Client: My target is dihydrodiol dehydrogenase from Mycobacterium sp. 1081908.1, possibly just one domain of it: MNERITIANEFTEVVVQRVDTRNGSRLLISAPKTGRSISLDALEIEALTRQNTRTLAAMVGNPDGPLLPDEGEA

My starting nanobody is: QVQLQESGGGLEQAGDSLRLSCAASGLIFRDYSMGWFRQAPGKEREFVAYITIAVGLTYYTNSVKGRFTISRDNAKNTVYLQMNSLKPEDTAVYYCARAPLDVNWRNAEEYDYWGQGTQVTVSS

Here is the predicted structure of the unmutated complex.
């Protein structure tokens, strides 16, 4: 059983857990109040270590969607 | 190709229990989160329950908490919805759906594969 970690403050709660897939381990991040989740692989997680607080603040300040939208092409 | 097939619907009396099944094929079932939705006549499809690939991590719409339980059996490639203490307002077509890696589990339009649905009717 992989350990489940809850990180919360007065505004939100995030549940984090390692999950094992056929292609390796991923980090499942769930935000129950908004109903959002994302599953990140090791490269995606490593990329977070190269960000800074200004990048993360930009993401927090734009809560309704990704900073880079999906491709506009069909 | 990914296919989902719901079964187990029927006519029930208020207070009864019913278990729905959703058999999945054409995918590595254990790697995907799954949801149940329902649609009553004249209403939009609404979120019921969501199960992740993490053991025991499940979410429910408020009106079914404590009455419905979502579960999965990865060996059988099947997701279940156990519906206890049925009420007439649970009457709907129930659909299972497969979630992508990033999803708002309450938003039906974000799910990428759907079953054909199974009718549940609850009389008073």

How does it sit?

Consultant: All structures and binding changes here come from computer prediction, with nothing measured at the bench. Numbering is sequential along each chain, with no antibody scheme.

The binder's CDR3 runs along a target strand, with Leu101, Val103 and Trp105 making backbone hydrogen bonds to target Ser39, Ser37 and Gly35. Binder Arg106 reaches the loop at target Pro32, and binder Glu110 forms a salt bridge with target Arg36. CDR2 covers target Arg4, Val15, Val19, Leu28 and Pro32, while CDR1 meets target Thr21 and Arg22.

Client: What does I28N/T52V/G56D do to the binder?

Consultant: It ranks better and becomes the incumbent. Asn28 keeps isoleucine's contact with target Arg22 and adds a hydrogen bond. Val52 rests against target Leu28 as threonine does, and position 56 still only grazes target Arg4. Binder Val55 gains contact with target Gln17 and Val19, Ile53 loses Val19, and Leu101's backbone bond moves from target Ser39 to Ser37. No single change can take the credit.

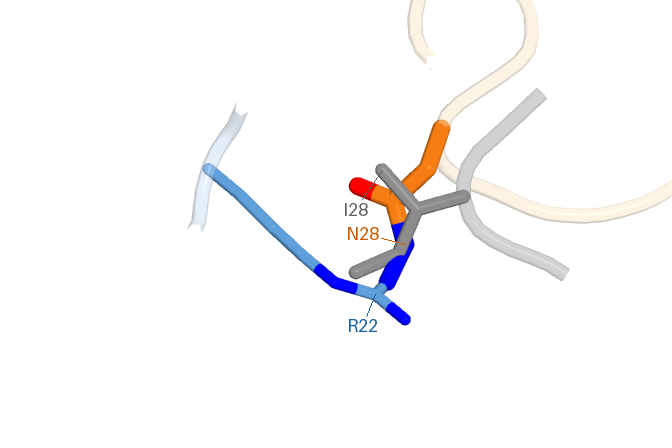
I28N beside target Arg22, with the old side chain gray, the new one orange and target residues blue. Throughout, dashed lines are the polar contacts of just the one model drawn; only those that persist from model to model count as bonds in the text.

Client: And V103R?

Consultant: Predicted affinity decreases sharply, and the mutant cannot be placed reliably. Val103 pairs its backbone with target Ser37. Valine favors strand geometry, whereas a long, positive arginine near target Arg36 may unsettle that pairing.

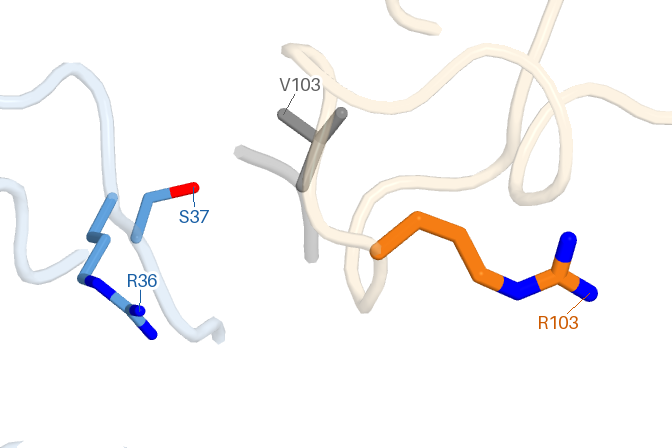
V103R with target Arg36 and Ser37.

Client: What about Y59G?

Consultant: It ranks far worse, with no trustworthy binding arrangement. In the incumbent, Tyr59 lies against target Ser30 and Pro32. Aromatic rings stack well on proline, so glycine probably removes an important support.

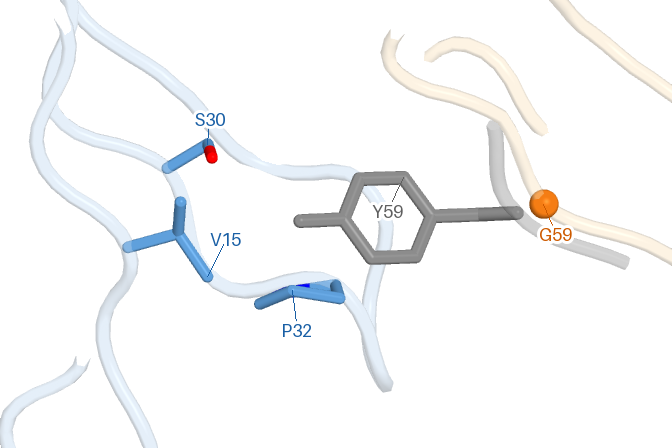
Y59G with target Val15, Ser30 and Pro32.

Client: How does Y59A/L101S/E110N fare?

Consultant: It is a much poorer predicted binder, and its position is uncertain. It gives up the Tyr59 ring, the Leu101 side chain against target Ser39, and Glu110's salt bridge to target Arg36. Any of these could contribute.

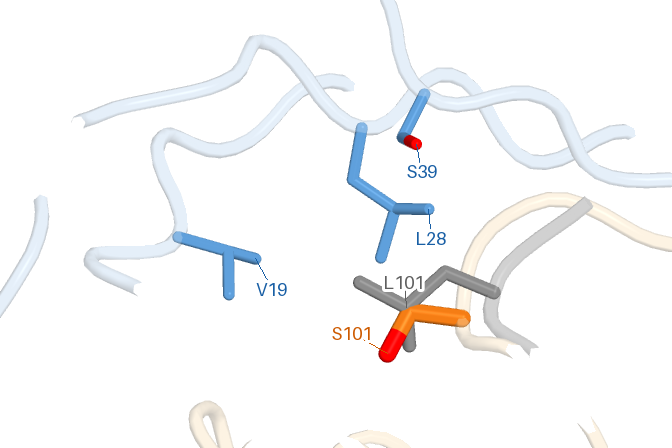
L101S, laid onto the earlier design's pose, with target Val19, Leu28 and Ser39.

Client: What happens with D102L?

Consultant: The mutant is predicted to bind far more weakly, without settling into a dependable pose. Asp102 touches target Ile38 and hydrogen-bonds to both the backbone and side chain of target Ser39. Leucine might suit the isoleucine, but its side chain cannot supply those bonds.

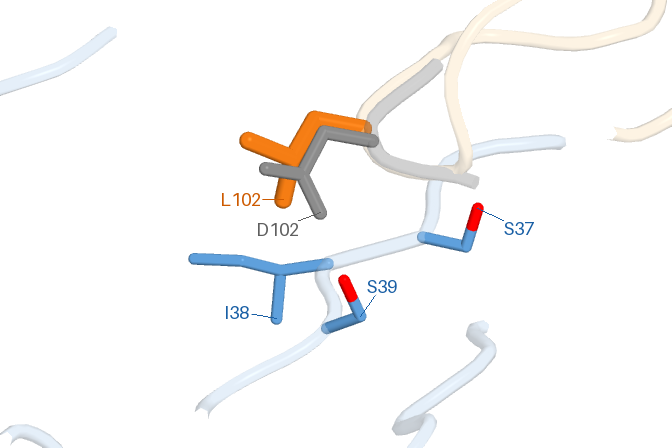
D102L with target Ser37, Ile38 and Ser39.

Client: And R106G?

Consultant: Predicted affinity is about the same, so the incumbent stays. Arg106 hydrogen-bonds to the backbone of target Pro32, Lys33 and Thr34, while glycine merely brushes Gly35. Those bonds seem dispensable, perhaps because water can replace them at an exposed loop.

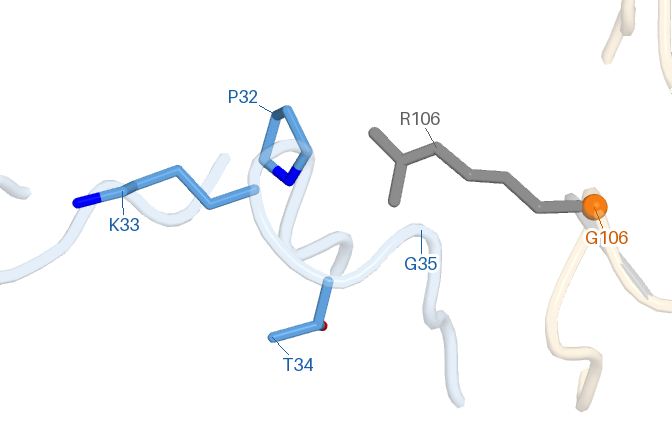
R106G with target Pro32, Lys33, Thr34 and Gly35.

Client: What comes of D31E/Y59N/L101F?

Consultant: It ranks much worse, and the prediction finds no convincing fit. Glutamate lengthens the side chain beside target Thr21, asparagine removes the ring against target Pro32, and phenylalanine adds bulk near target Ser39. Losing Tyr59 could be enough, judging by Y59G, so the other changes are hard to assess.

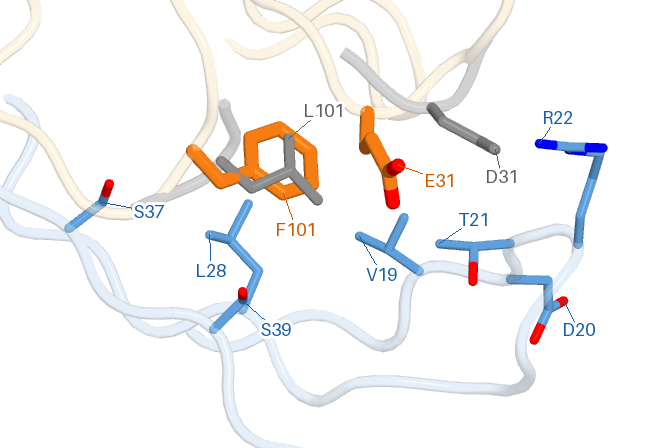
L101F and D31E with target residues including Val19, Thr21, Leu28 and Ser39.

Client: How about P100G?

Consultant: Predicted affinity increases, making this the incumbent. Neither residue keeps steady contact with the target, so the contacts don't explain the gain. Replacing rigid proline with flexible glycine may help the adjoining CDR3 residues settle along the target strand.

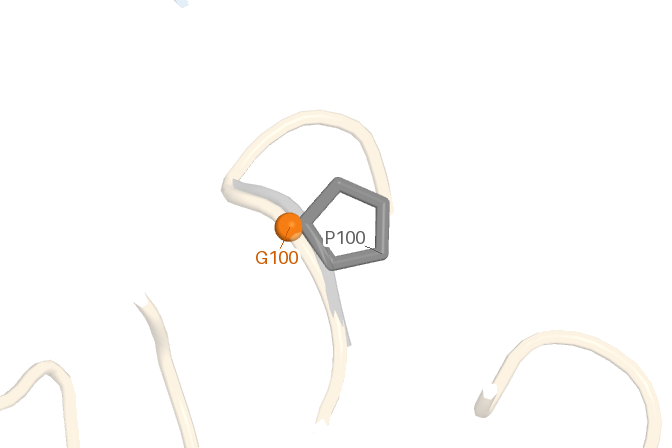
P100G, with no target residue close enough to draw.

Client: What does D102Q do?

Consultant: It is predicted to bind more weakly. Glutamine retains contact with target Ile38 but loses aspartate's hydrogen bonds to Ser39. Together with D102L, this suggests that the site favors a short, charged hydrogen-bond acceptor, and that polarity alone is not enough.

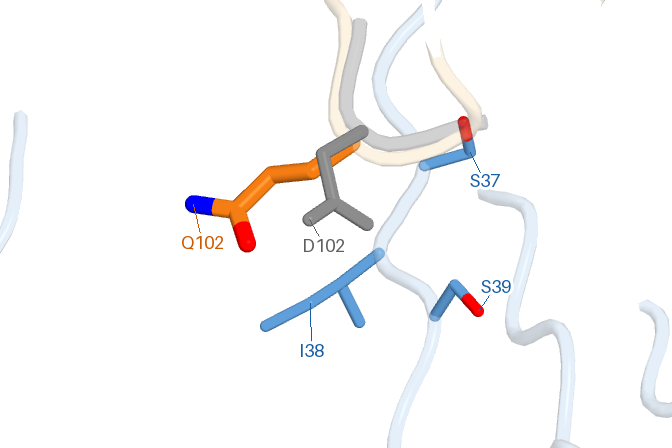
D102Q with target Ser37, Ile38 and Ser39.

Client: And D31E/V55D/V103E?

Consultant: Predicted affinity is far lower, and no reliable complex emerges. Besides lengthening the residue at target Thr21, this puts charges in place of Val55, which lies against target Gln17 and Val19, and Val103, which pairs with target Ser37. Partly burying those charges could be costly, though the effects can't be separated.

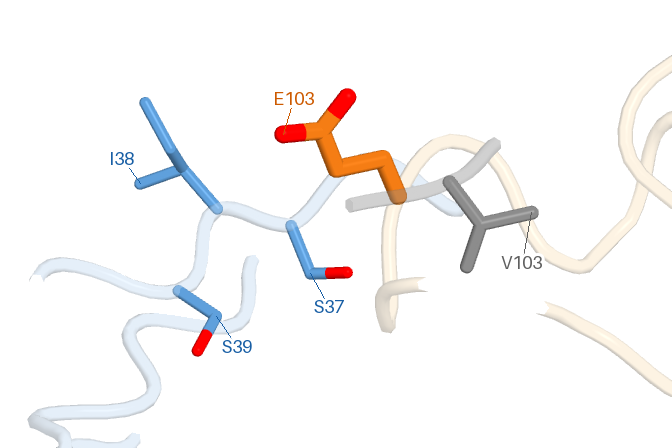
V103E with target Ser37, Ile38 and Ser39.

Client: What about N28I/V52I/L57Y?

Consultant: This mutant ranks far worse. Positions 28 and 52 still touch target Arg22 and Leu28. Tyr57 keeps leucine's contact with target Arg4 and adds Val15 and Ser30, but binder Val55 loses its backbone bond to Arg4. The extra bulk may shift CDR2, although no change is isolated.

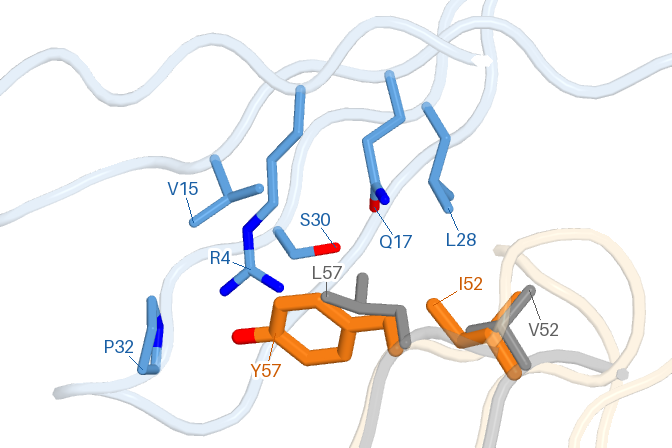
L57Y and V52I with target residues including Arg4, Val15, Leu28 and Ser30.

Client: How does Y50I compare?

Consultant: It ranks about level and isn't kept. Tyr50 only skims target Ser37, and isoleucine makes no lasting contact. Binder Trp105 gains a hydrogen bond to Ser37 but leaves target Ser30, while binder Leu101 and Arg106 lose bonds to target Ser37 and Lys33. The rearrangement appears to cost little overall.

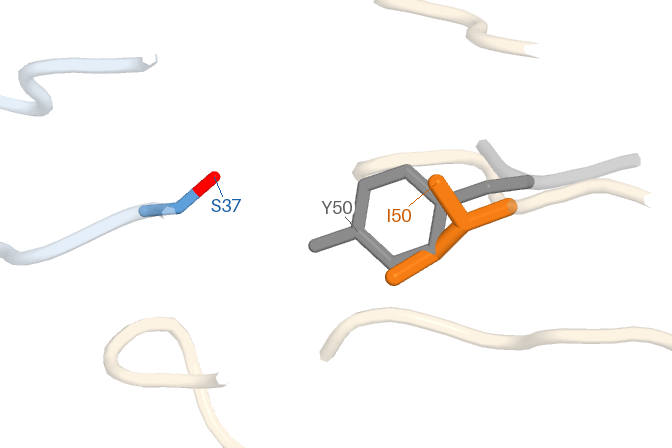
Y50I with target Ser37.

Client: And R30T?

Consultant: Predicted affinity is essentially unchanged, and Arg30 stays. Neither side chain engages the target consistently, which probably explains why this CDR1 position tolerates losing length and charge.

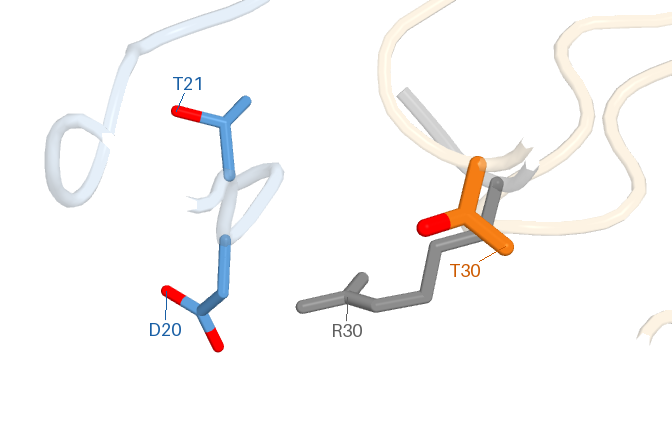
R30T with target Asp20 and Thr21.

Client: What happens with W105Y?

Consultant: It is a comparable predicted binder, so the incumbent stands. Tyrosine keeps the backbone bond and contact with target Gly35, but gives up tryptophan's reach to Ser30, Pro32 and Arg36. New contacts may compensate: binder Tyr59 bonds to target Ser30, Leu101 pairs with target Ile38, and Asn104 leans on Gly35.

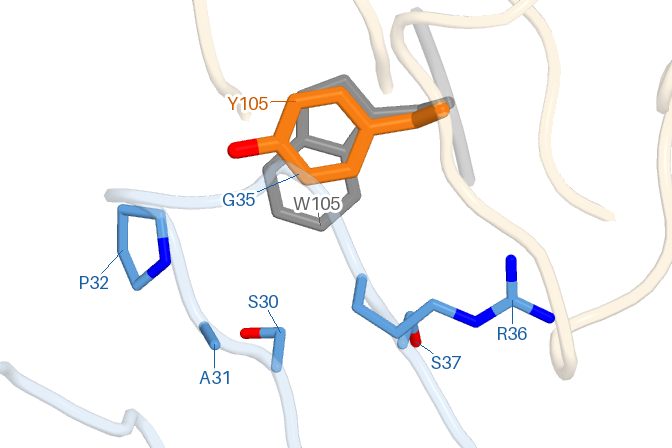
W105Y with target residues including Ser30, Pro32, Gly35 and Arg36.

Client: What about L101A?

Consultant: Predicted affinity drops steeply, leaving the pose in doubt. Leu101 bonds through its backbone to target Ser37 and rests against Ser39. Alanine could make the same bond, so the missing hydrophobic bulk is the likely cause. The serine and phenylalanine mutants fit a preference for leucine too, though both carry other changes.

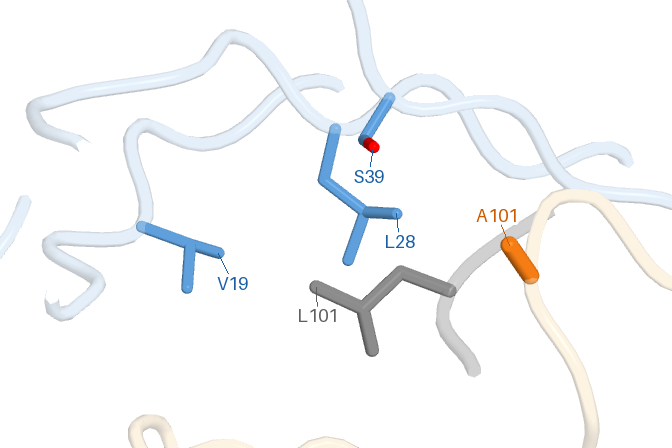
L101A, laid onto the earlier design's pose, with target Val19, Leu28 and Ser39.

Client: And N104Y?

Consultant: The mutant is predicted to bind more tightly and takes over as incumbent. Asn104 has only glancing contact with target Thr34, Gly35 and Arg36, whereas tyrosine settles against Arg36. An aromatic face suits arginine's flat, positive head, which may explain the gain. Binder Trp105 also picks up contact with target Ser37.

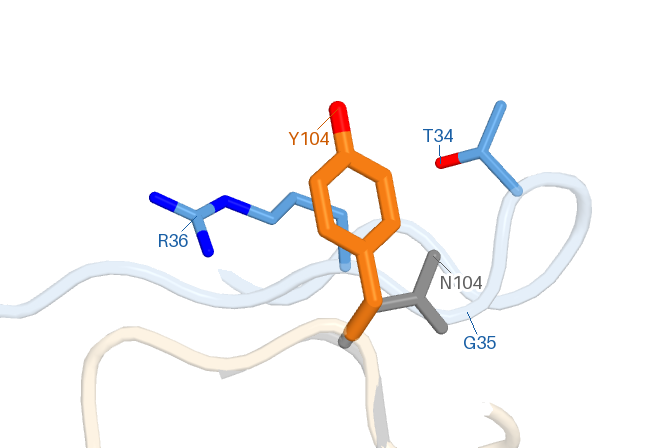
N104Y with target Thr34, Gly35 and Arg36.

Client: How does L57F fare?

Consultant: It is a poorer predicted binder. Phenylalanine trades leucine's contact with target Arg4 for Val15 and Ser30. Binder Asp56 gains backbone bonds to target Arg4 and Gln17, and Trp105 reaches target Ala31, but Val55 loses its bond to Arg4 and Arg106 its bond to target Pro32. As in the mutant containing L57Y, a ring here seems to displace CDR2.

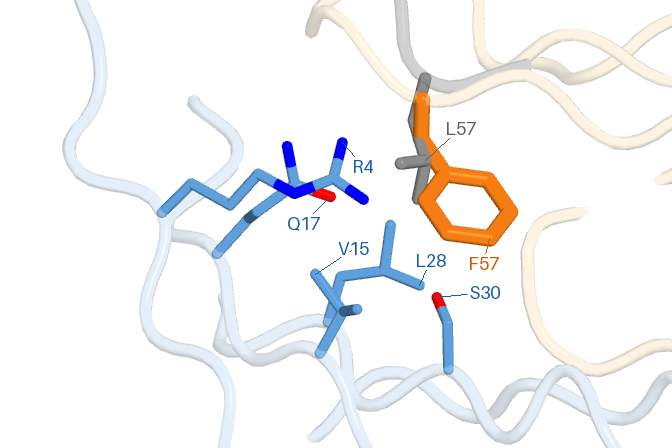
L57F with target Arg4, Val15, Gln17, Leu28 and Ser30.

Client: Which design is best overall?

Consultant: The one carrying I28N/T52V/G56D/P100G/N104Y. It ranks far better than the start, and its predicted interface is confident. Its sequence is: QVQLQESGGGLEQAGDSLRLSCAASGLNFRDYSMGWFRQAPGKEREFVAYIVIAVDLTYYTNSVKGRFTISRDNAKNTVYLQMNSLKPEDTAVYYCARAGLDVYWRNAEEYDYWGQGTQVTVSS

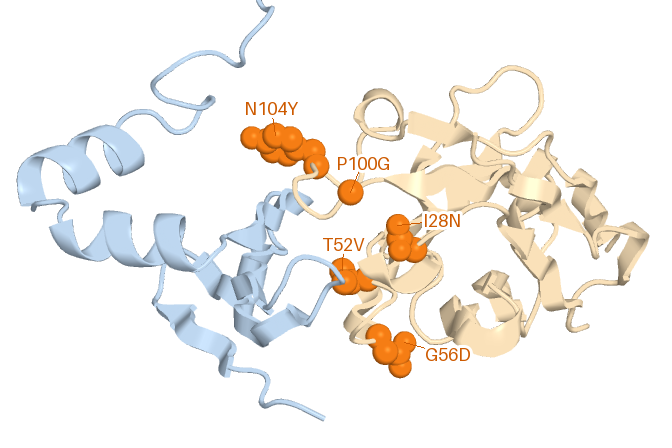
The final complex, with the target pale blue, the binder pale orange and side chains that differ from the start as orange spheres.

Client: So what does this target want from a binder?

Consultant: The predictions favor a CDR3 that pairs its backbone with the target from Gly35 to Ser39. On the binder, that means leucine at 101, aspartate at 102 to bond with target Ser39, valine at 103, and tyrosine at 104 against target Arg36. Tryptophan and tyrosine both serve at 105, and glycine is preferred to proline at 100.

In CDR2, they favor Tyr59 against target Pro32 and Leu57 beside target Arg4, with Val55's backbone bond to Arg4 intact. Asn28, Val52 and Asp56 are supported only as a group, while binder positions 30, 50 and 106 tolerate the substitutions tried.

The predictions argue against shrinking Tyr59 or Leu101, replacing Asp102 with leucine or glutamine, putting a long charged side chain at 103, or placing an aromatic ring at 57.